The target is protein EGO2 from Saccharomyces cerevisiae: MEAEKQSDIKGTIAFDTHGNVIESTGVGSQRIEDIGDLSKVTLDAEGFAQVQGDSLLVHLYKRNDITLAVYTSAQ

The starting nanobody, numbered sequentially along its chain: QLQLVESGGGLVQAGGSLRLSCTASGSALAMGWFRQGPGKEREFVAYIFTGSGNTYYADSVKGRFTISRDNAKNTLYLQMNSLKSEDTAVYYCAAIVLRNNQLEPVWGKGTRVTVSS

Here is the predicted structure of the unmutated complex.
């Protein structure tokens, strides 16, 4: 069963290269400790990656030394 | 598909002020301004995050430029004060959206700012 992607955002975290939180919303505010692991994820040439968690999928984008993590439902 | 339309660029004397606008056709996770001067790479100017309203500025514009957003109008602004010749550039509105389970950067076509001495 697949949820509608536009309605499926559960939360966000934005952080800098030092791990300082720039923004957090939704479930992202309860998952700040993820930053350590997320900062180690290998990004593709355009700065994107996806990381599958237990019940959540995390979409990563990095540009200008700021990383945005967007949490959505895995399924 | 999100579309971004910039306006407000023009010719202005050094020391003057100019306000850029960017109207978005939909929601974004974050919005910002970038600029590209003659012969230079596109560089970051400012971000605003739509959830918190937190802002982040390049050192070269701190204290002179202010980014803001009118949530009701889905419009991003850049107030530029104390303009200098080095601020001459094409200014691009940018946004980050999640579409089809992928993060996507979206760019406007740009608006030209020329600062004369």
């Amino acid at each position: 069963m697949e949820a509608e992607k536009q309605s499926d955002i559960k939360g966000t975290i934005a952080f800098d290269t030092h791990g300082n939180v720039i923004e957090s919303t939704g479930v992202g505010s309860q998952r700040i400790e993820d930053i350590g692991d997320l900062s180690k994820v290998t990004l593709d040439a355009e700065g994107f990656a996806q990381v599958q968690g237990d019940s959540l999928l995390v979409h990563l984008y990095k540009r200008n030394d700021i990383t945005l993590a967007v949490y959505t439902s895995a399924q | 598909q999100l579309q971004l339309v910039e306006s407000g660029g023009g010719l202005v004397q050094a020391g003057g002020s100019l306000r850029l606008s960017c109207t978005a056709s939909g929601s974004a996770l974050a919005m910002g301004w970038f600029r590209q001067g003659p012969g230079k790479e596109r560089e970051f100017v400012a971000y605003i995050f739509t959830g918190s309203g937190n802002t982040y500025y390049a050192d070269s514009v701190k204290g002179r430029f202010t980014i803001s957003r009118d949530n009701a109008k889905n419009t991003l602004y850049l107030q530029m004060n104390s303009l200098k010749s080095e601020d001459t550039a094409v200014y691009y509105c940018a946004a980050i959206v999640l579409r089809n389970n992928q993060l996507e950067p979206v760019w406007g076509k740009g608006t030209r700012v020329t600062v004369s001495s």

Every structure and binding outcome here is a computational prediction, not a measurement.

Binder Phe49 rests against target Ala14, Ile22 and Glu23, and binder Asn101 hydrogen-bonds to target Gln50 and His59. Is the Phe49His/Asn101Lys mutant predicted to bind worse than the starting design?

Result: Yes, worse. No reliable pose emerges, perhaps because histidine suits the nonpolar patch poorly. Only improvements are carried forward, so the start remains the best design so far.

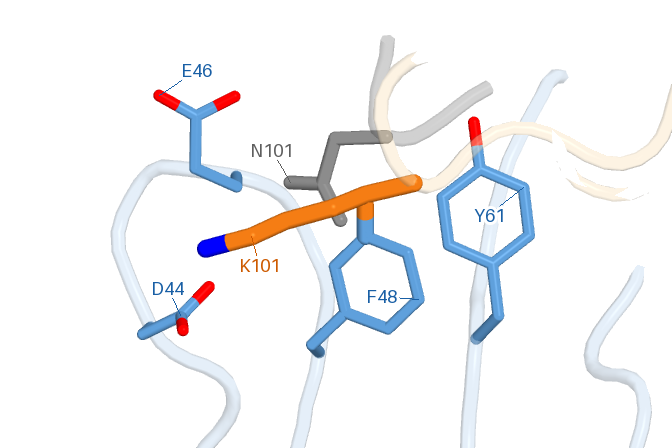
Asn101Lys, overlaid, with the old side chain gray, the new orange, and target Asp44, Glu46, Phe48 and Tyr61 blue. Throughout, dashed lines are the polar contacts of just the one model drawn; only those that persist from model to model count as bonds in the text.

Binder Leu103 touches target Phe48, His59, Leu60, Tyr61 and Val70. Does Leu103Ser, with Phe49Tyr at the target's Ala14 patch, weaken predicted binding?

Result: Yes, it is weaker. The placement is uncertain, but serine probably leaves leucine's space unfilled, and tyrosine may bury a hydroxyl unfavorably.

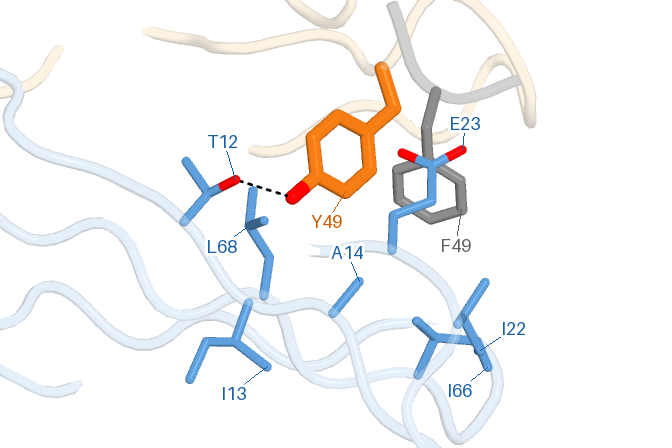
Phe49Tyr with target Ala14, Ile22 and Glu23.

Binder Ser52 hydrogen-bonds to target Glu23, and binder Asn54 to the backbone of target Ile22; binder Gln102 grazes target Gln50. What does Ser52Asp/Asn54Trp/Gln102Ser do to binding?

Result: It impairs predicted binding and leaves the pose unresolved. Aspartate may repel the target's Glu23, and tryptophan may be too bulky.

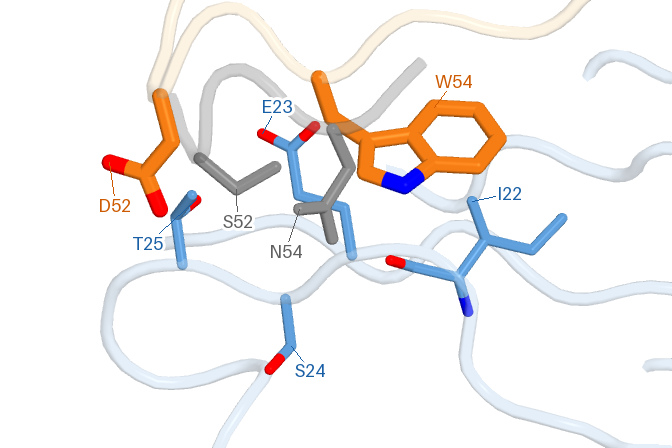
Ser52Asp and Asn54Trp with target Ile22 and Glu23.

Binder Gly51 skims target Glu23 and Thr25, while binder Ile96 lies against target Tyr61 and Leu68. Is modelled binding tighter, looser or the same with Gly51Ala/Ile96Val?

Result: About the same, so neither mutation is retained. Both are small changes, though no dependable pose shows how they fit.

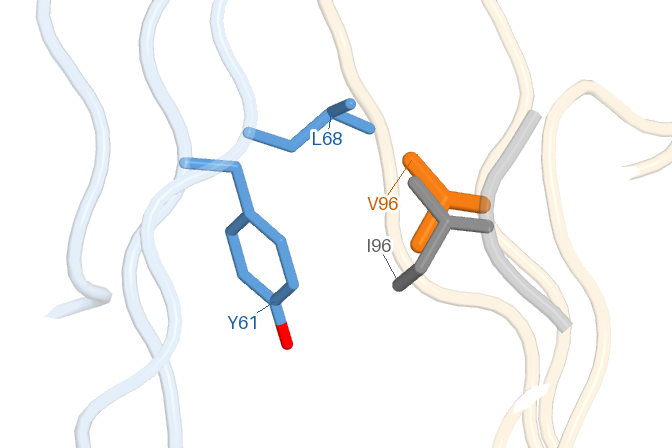
Ile96Val with target Tyr61 and Leu68.

Binder Pro105 contacts target Phe48 and Tyr61, sharing the latter with binder Ile96. Would you keep or drop Ile96Leu/Pro105Gln?

Result: Either way; predicted binding hardly shifts, and the start stays. Leucine preserves isoleucine's contacts. Glutamine hydrogen-bonds to target Tyr61 but leaves Phe48, possibly an even trade.

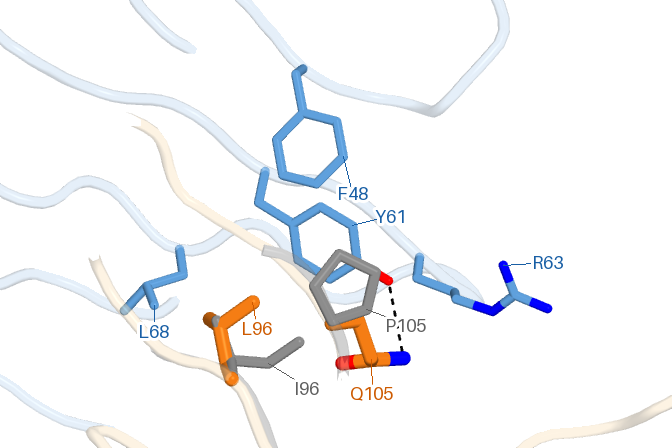
Pro105Gln and Ile96Leu with target Phe48, Tyr61 and Leu68.

Binder Phe49 and Asn54 both meet target Ile22, through packing and a hydrogen bond respectively. How does Phe49Lys/Asn54Ile compare with the best design so far in predicted affinity?

Result: It falls short, with no trustworthy pose. A charged lysine on a largely nonpolar patch is a plausible cause, though isoleucine may contribute.

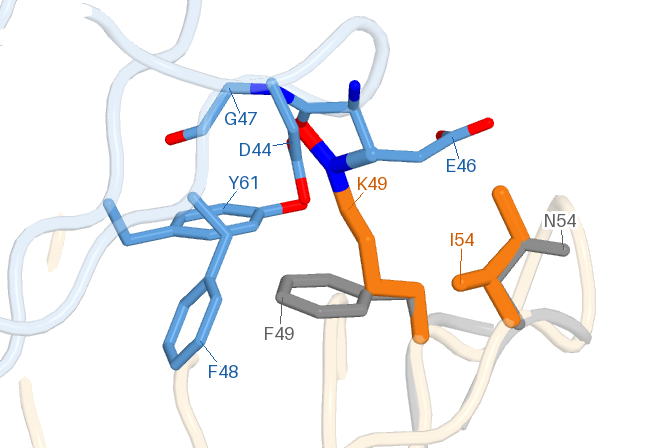
Phe49Lys and Asn54Ile, overlaid, with target Glu46, Phe48 and Tyr61.

Binder Leu98 sits against target Ile9 and His59, and binder Pro105 against target Phe48 and Tyr61. Is Leu98Ser/Pro105Val expected to bind worse than the best design so far?

Result: Yes, worse. The new contacts are uncertain; serine probably sacrifices hydrophobic packing, and losing proline may loosen the loop.

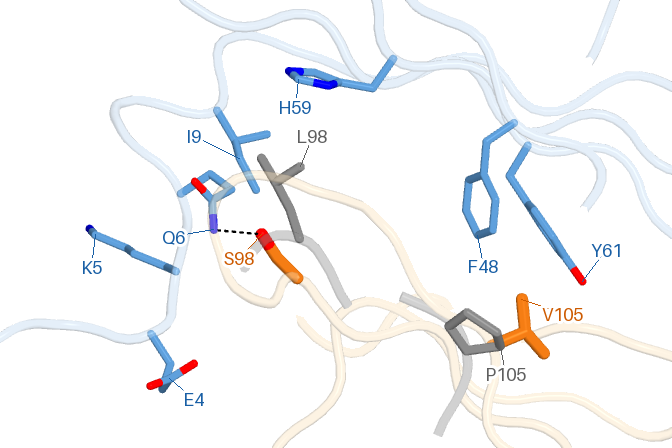
Leu98Ser and Pro105Val with target Ile9, Phe48 and His59.

Binder Leu29 touches target Leu68, while binder Ala30 has no steady partner. Does Leu29Ile/Ala30Leu make a weaker binder?

Result: No, a far stronger one is predicted, and it becomes the best design so far. Ile29 reaches target Ile9 and Val70 as well as Leu68. Binder Leu30 makes no steady contact, and binder Leu103 loses target Tyr61. Isoleucine's branching may fit this hydrophobic cluster better, but neither mutation is tested alone.

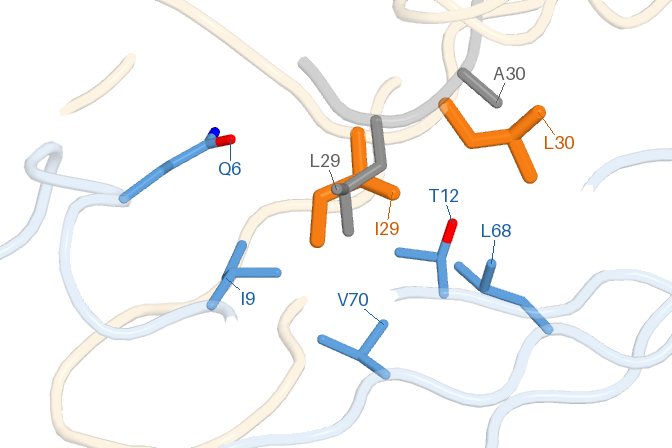
Leu29Ile and Ala30Leu with target Ile9, Leu68 and Val70.

Binder Ile29 now nestles among target Ile9, Leu68 and Val70; binder Arg99 lacks a stable contact. What does Ile29Tyr/Arg99Val do to binding?

Result: It severely impairs predicted binding. No convincing pose remains, perhaps because tyrosine is too large for the cluster.

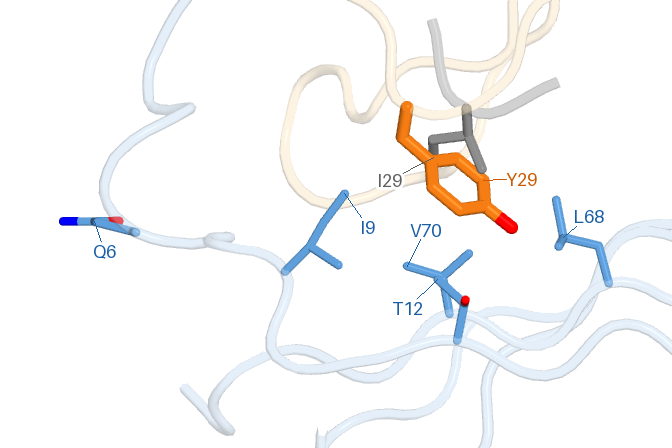
Ile29Tyr with target Ile9, Leu68 and Val70.

Binder Ala28 brushes target Gln6, and binder Leu98 covers target Ile9 and His59. Is computed binding tighter, looser or the same with Ala28His/Leu98Glu?

Result: Far looser. The pose is unreliable, but a carboxylate is probably a poor partner for the target's nonpolar Ile9.

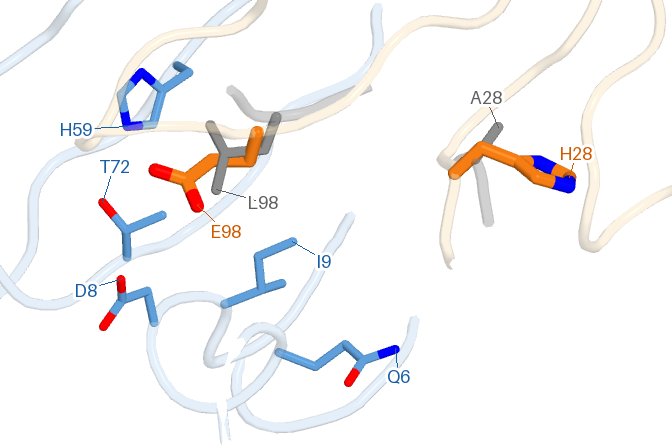
Leu98Glu and Ala28His with target Gln6, Ile9 and His59.

Binder Ile96 now leans on target Tyr61, while binder Ala28 just reaches target Gln6. Would you keep or drop Ala28Pro/Ile96Leu?

Result: Either way; predicted binding is similar, so neither is carried forward. Proline has no steady contact, leucine adds target Phe48, and binder Arg99 forms a salt bridge with target Glu4. The contacts do not explain why these gains bring no benefit.

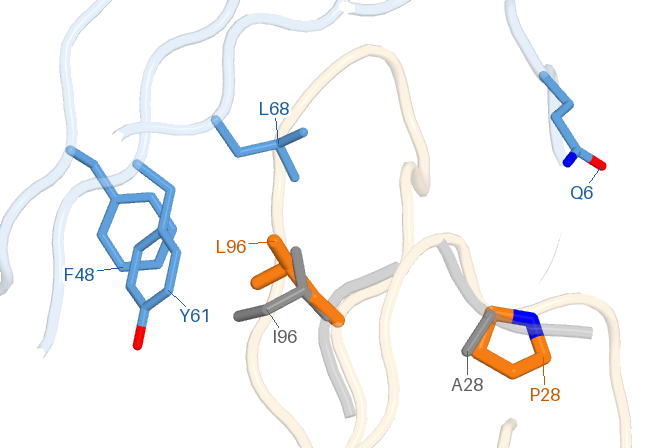
Ile96Leu and Ala28Pro with target Gln6, Phe48 and Tyr61.

Binder Leu103 sits among target Phe48, His59 and Val70, with binder Ala28 near target Gln6. How does Ala28Val/Leu103Val compare with the best design so far in expected affinity?

Result: It falls far short and has no settled pose. Valine may be too short to span leucine's partners.

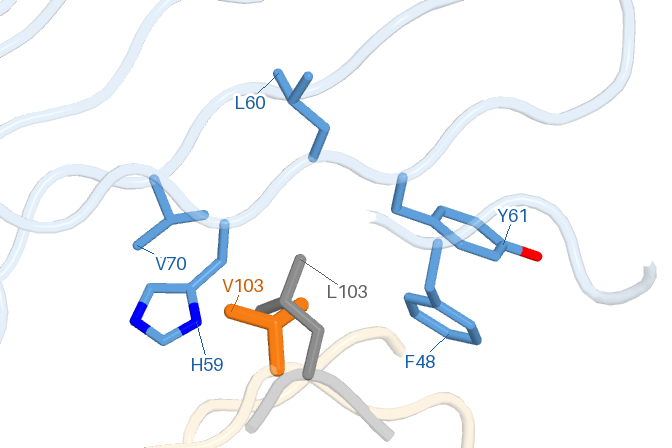
Leu103Val with target Phe48, His59 and Val70.

Binder Phe49 covers target Ala14, Ile22 and Glu23, and binder Pro105 touches target Phe48. Is Phe49Glu/Pro105Tyr predicted to bind worse than the best design so far?

Result: Yes, far worse, with uncertain placement. Glutamate may lose the ring's packing and repel target Glu23. Every mutant replacing binder Phe49 has fared worse, although each carries a second mutation.

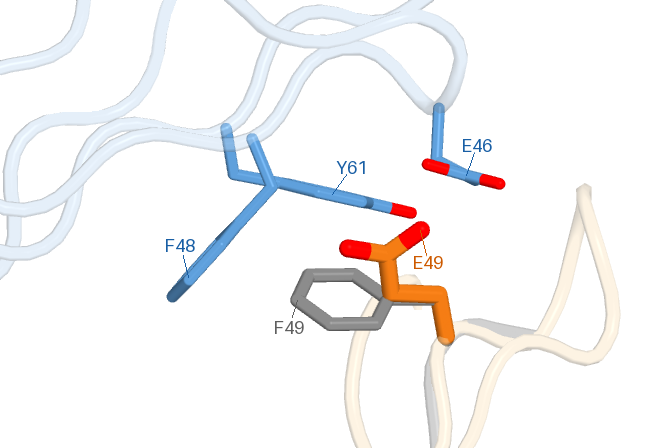
Phe49Glu, overlaid, with target Glu46, Phe48 and Tyr61.

Binder Asn101 hydrogen-bonds to target Gln50 and His59, binder Leu103 meets target Phe48, His59 and Val70, and binder Ala28 skirts target Gln6. Does Ala28Ser/Asn101Met/Leu103Phe weaken modelled binding?

Result: Yes, greatly. Methionine makes backbone hydrogen bonds but loses the side-chain bond to target His59. Phenylalanine adds target Leu60, Tyr61 and Leu68, yet binder Ile29 loses target Val70 and binder Pro105 loses target Phe48. The larger ring may displace its neighbors.

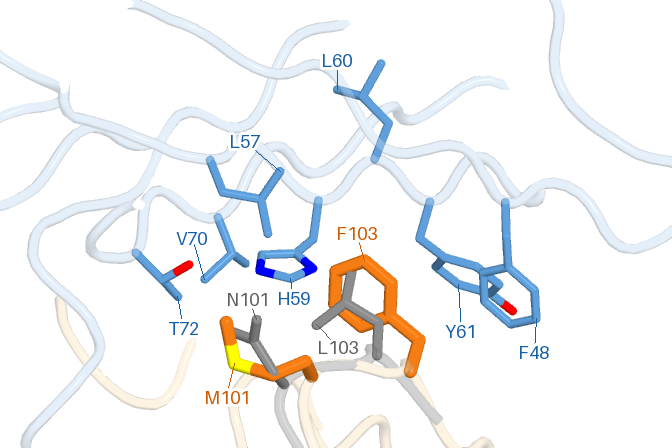
Leu103Phe and Asn101Met with target Phe48, His59 and Val70.

Binder Asn101 and Leu103 both engage target His59, by hydrogen bonding and packing respectively. What does Asn101Gln/Leu103Trp do to binding?

Result: It sharply impairs predicted binding, and the pose shifts. Glutamine's backbone bonds to target Ser7 instead of Gln50. Tryptophan packs widely and bonds to the backbone of target Leu60, but binder Leu98 loses target Ile9 and binder Phe34 loses target Arg63. Extra bulk again seems to disturb the wider fit.

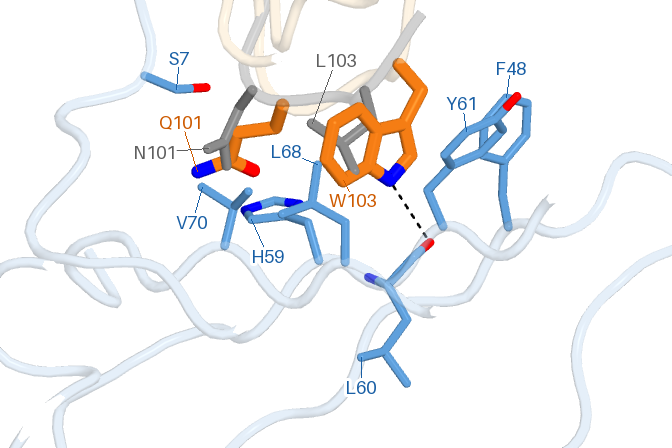
Leu103Trp and Asn101Gln with target Ser7, His59 and Leu60.

Binder Ala28 grazes target Gln6, binder Asn54 bonds to the backbone of target Ile22, and binder Pro105 rests on target Phe48. Is predicted binding tighter, looser or the same with Ala28Ser/Asn54Ala/Pro105Glu?

Result: Tighter, making this the best design so far. Serine has no steady partner, and alanine packs against target Ile22. Glutamate touches and hydrogen-bonds to target Tyr61 and forms a salt bridge with target Arg63. That charge pairing plausibly helps, though its effect is not isolated.

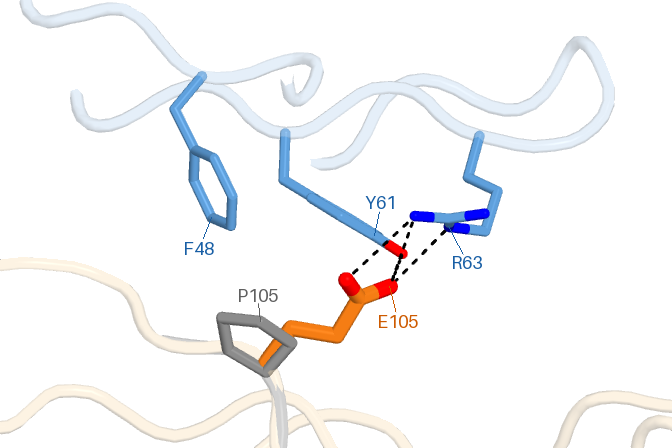
Pro105Glu with target Phe48, Tyr61 and Arg63.

Binder Ser52 hydrogen-bonds to target Glu23, and binder Arg99 now has a salt bridge with target Glu4. Would you keep or drop Ser52Gln/Arg99Ala?

Result: Keep it; predicted binding improves, and both mutations carry forward. The salt bridge disappears, but the backbones of binder Gln52, Gly53 and Ala54 bond to target Glu23, and binder Leu30 gains target Tyr61. A better-seated loop may outweigh the lost charge pair.

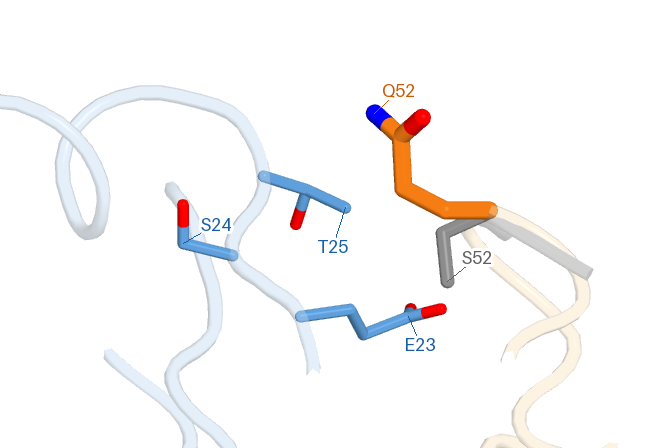
Ser52Gln with target Glu23, Ser24 and Thr25.

Binder Tyr47 lightly touches target Tyr61, Arg63 and Asn64, while binder Tyr56 lies on target Ile66. How does Tyr47Asp/Tyr56Ser compare with the best design so far in computed affinity?

Result: It falls short. Aspartate forms a salt bridge with target Arg63, but serine loses target Ile66 and binder Phe49 loses target Ile22. The missing packing probably costs more than the bridge returns.

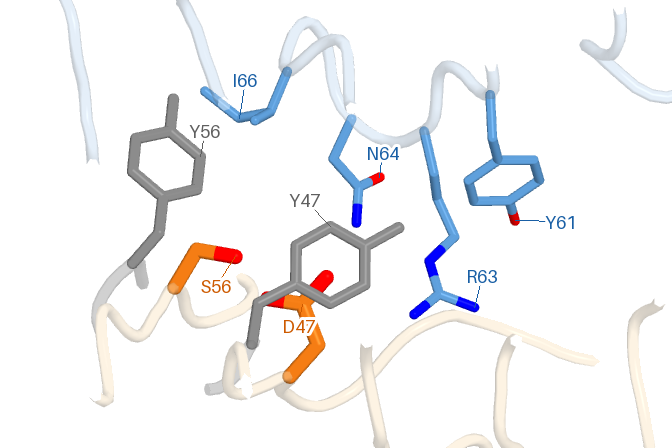
Tyr47Asp and Tyr56Ser with target Arg63 and Ile66.

Binder Gln52 holds target Glu23 through its backbone, and binder Val97 has no lasting contact. Is Gln52Thr/Val97Tyr predicted to bind worse than the best design so far?

Result: No, it is about equivalent, and is not adopted. Threonine adds a side-chain bond to target Glu23 while binder Gly53 and Ala54 lose their backbone bonds, possibly cancelling out. Tyrosine merely brushes target Gln6.

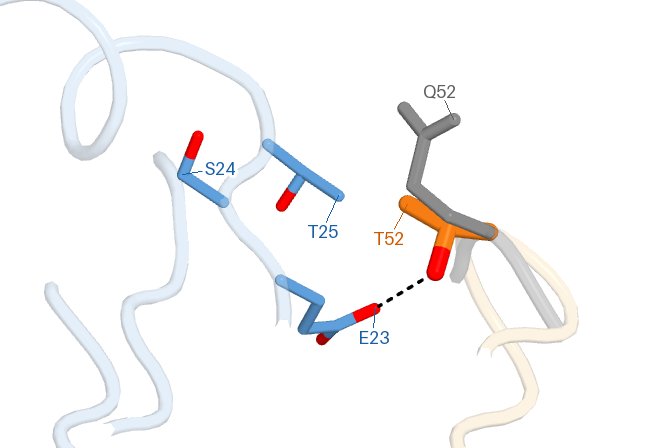
Gln52Thr with target Glu23, Ser24 and Thr25.

The best design overall, predicted to bind far better than the start, carries Ala28Ser, Leu29Ile, Ala30Leu, Ser52Gln, Asn54Ala, Arg99Ala and Pro105Glu: QLQLVESGGGLVQAGGSLRLSCTASGSSILMGWFRQGPGKEREFVAYIFTGQGATYYADSVKGRFTISRDNAKNTLYLQMNSLKSEDTAVYYCAAIVLANNQLEEVWGKGTRVTVSS

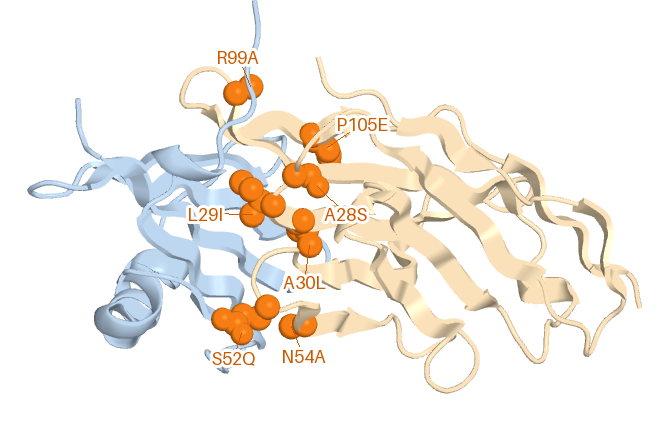
The final complex, target pale blue and binder pale orange, with mutated side chains as orange spheres.

The predictions favor well-sized hydrophobic side chains against the target's strands. On the binder, that means Ile29 for target Ile9, Leu68 and Val70, with Leu30 alongside it; Phe49 for target Ala14 and Ile22; Tyr56 for target Ile66; and Leu98 and Leu103 around target His59. Favored polar contacts join binder Glu105 to target Tyr61 and Arg63, the binder's backbone at 52 to 54 to target Glu23, and binder Asn101 to target Gln50.

Because mutations always come in groups, single-position lessons remain inferences. The predictions disfavor polar or charged replacements at binder positions 49 and 98, a large ring at 29, aspartate at 52, and either shrinking or enlarging Leu103. They favor extra contacts only when the surrounding packing largely survives.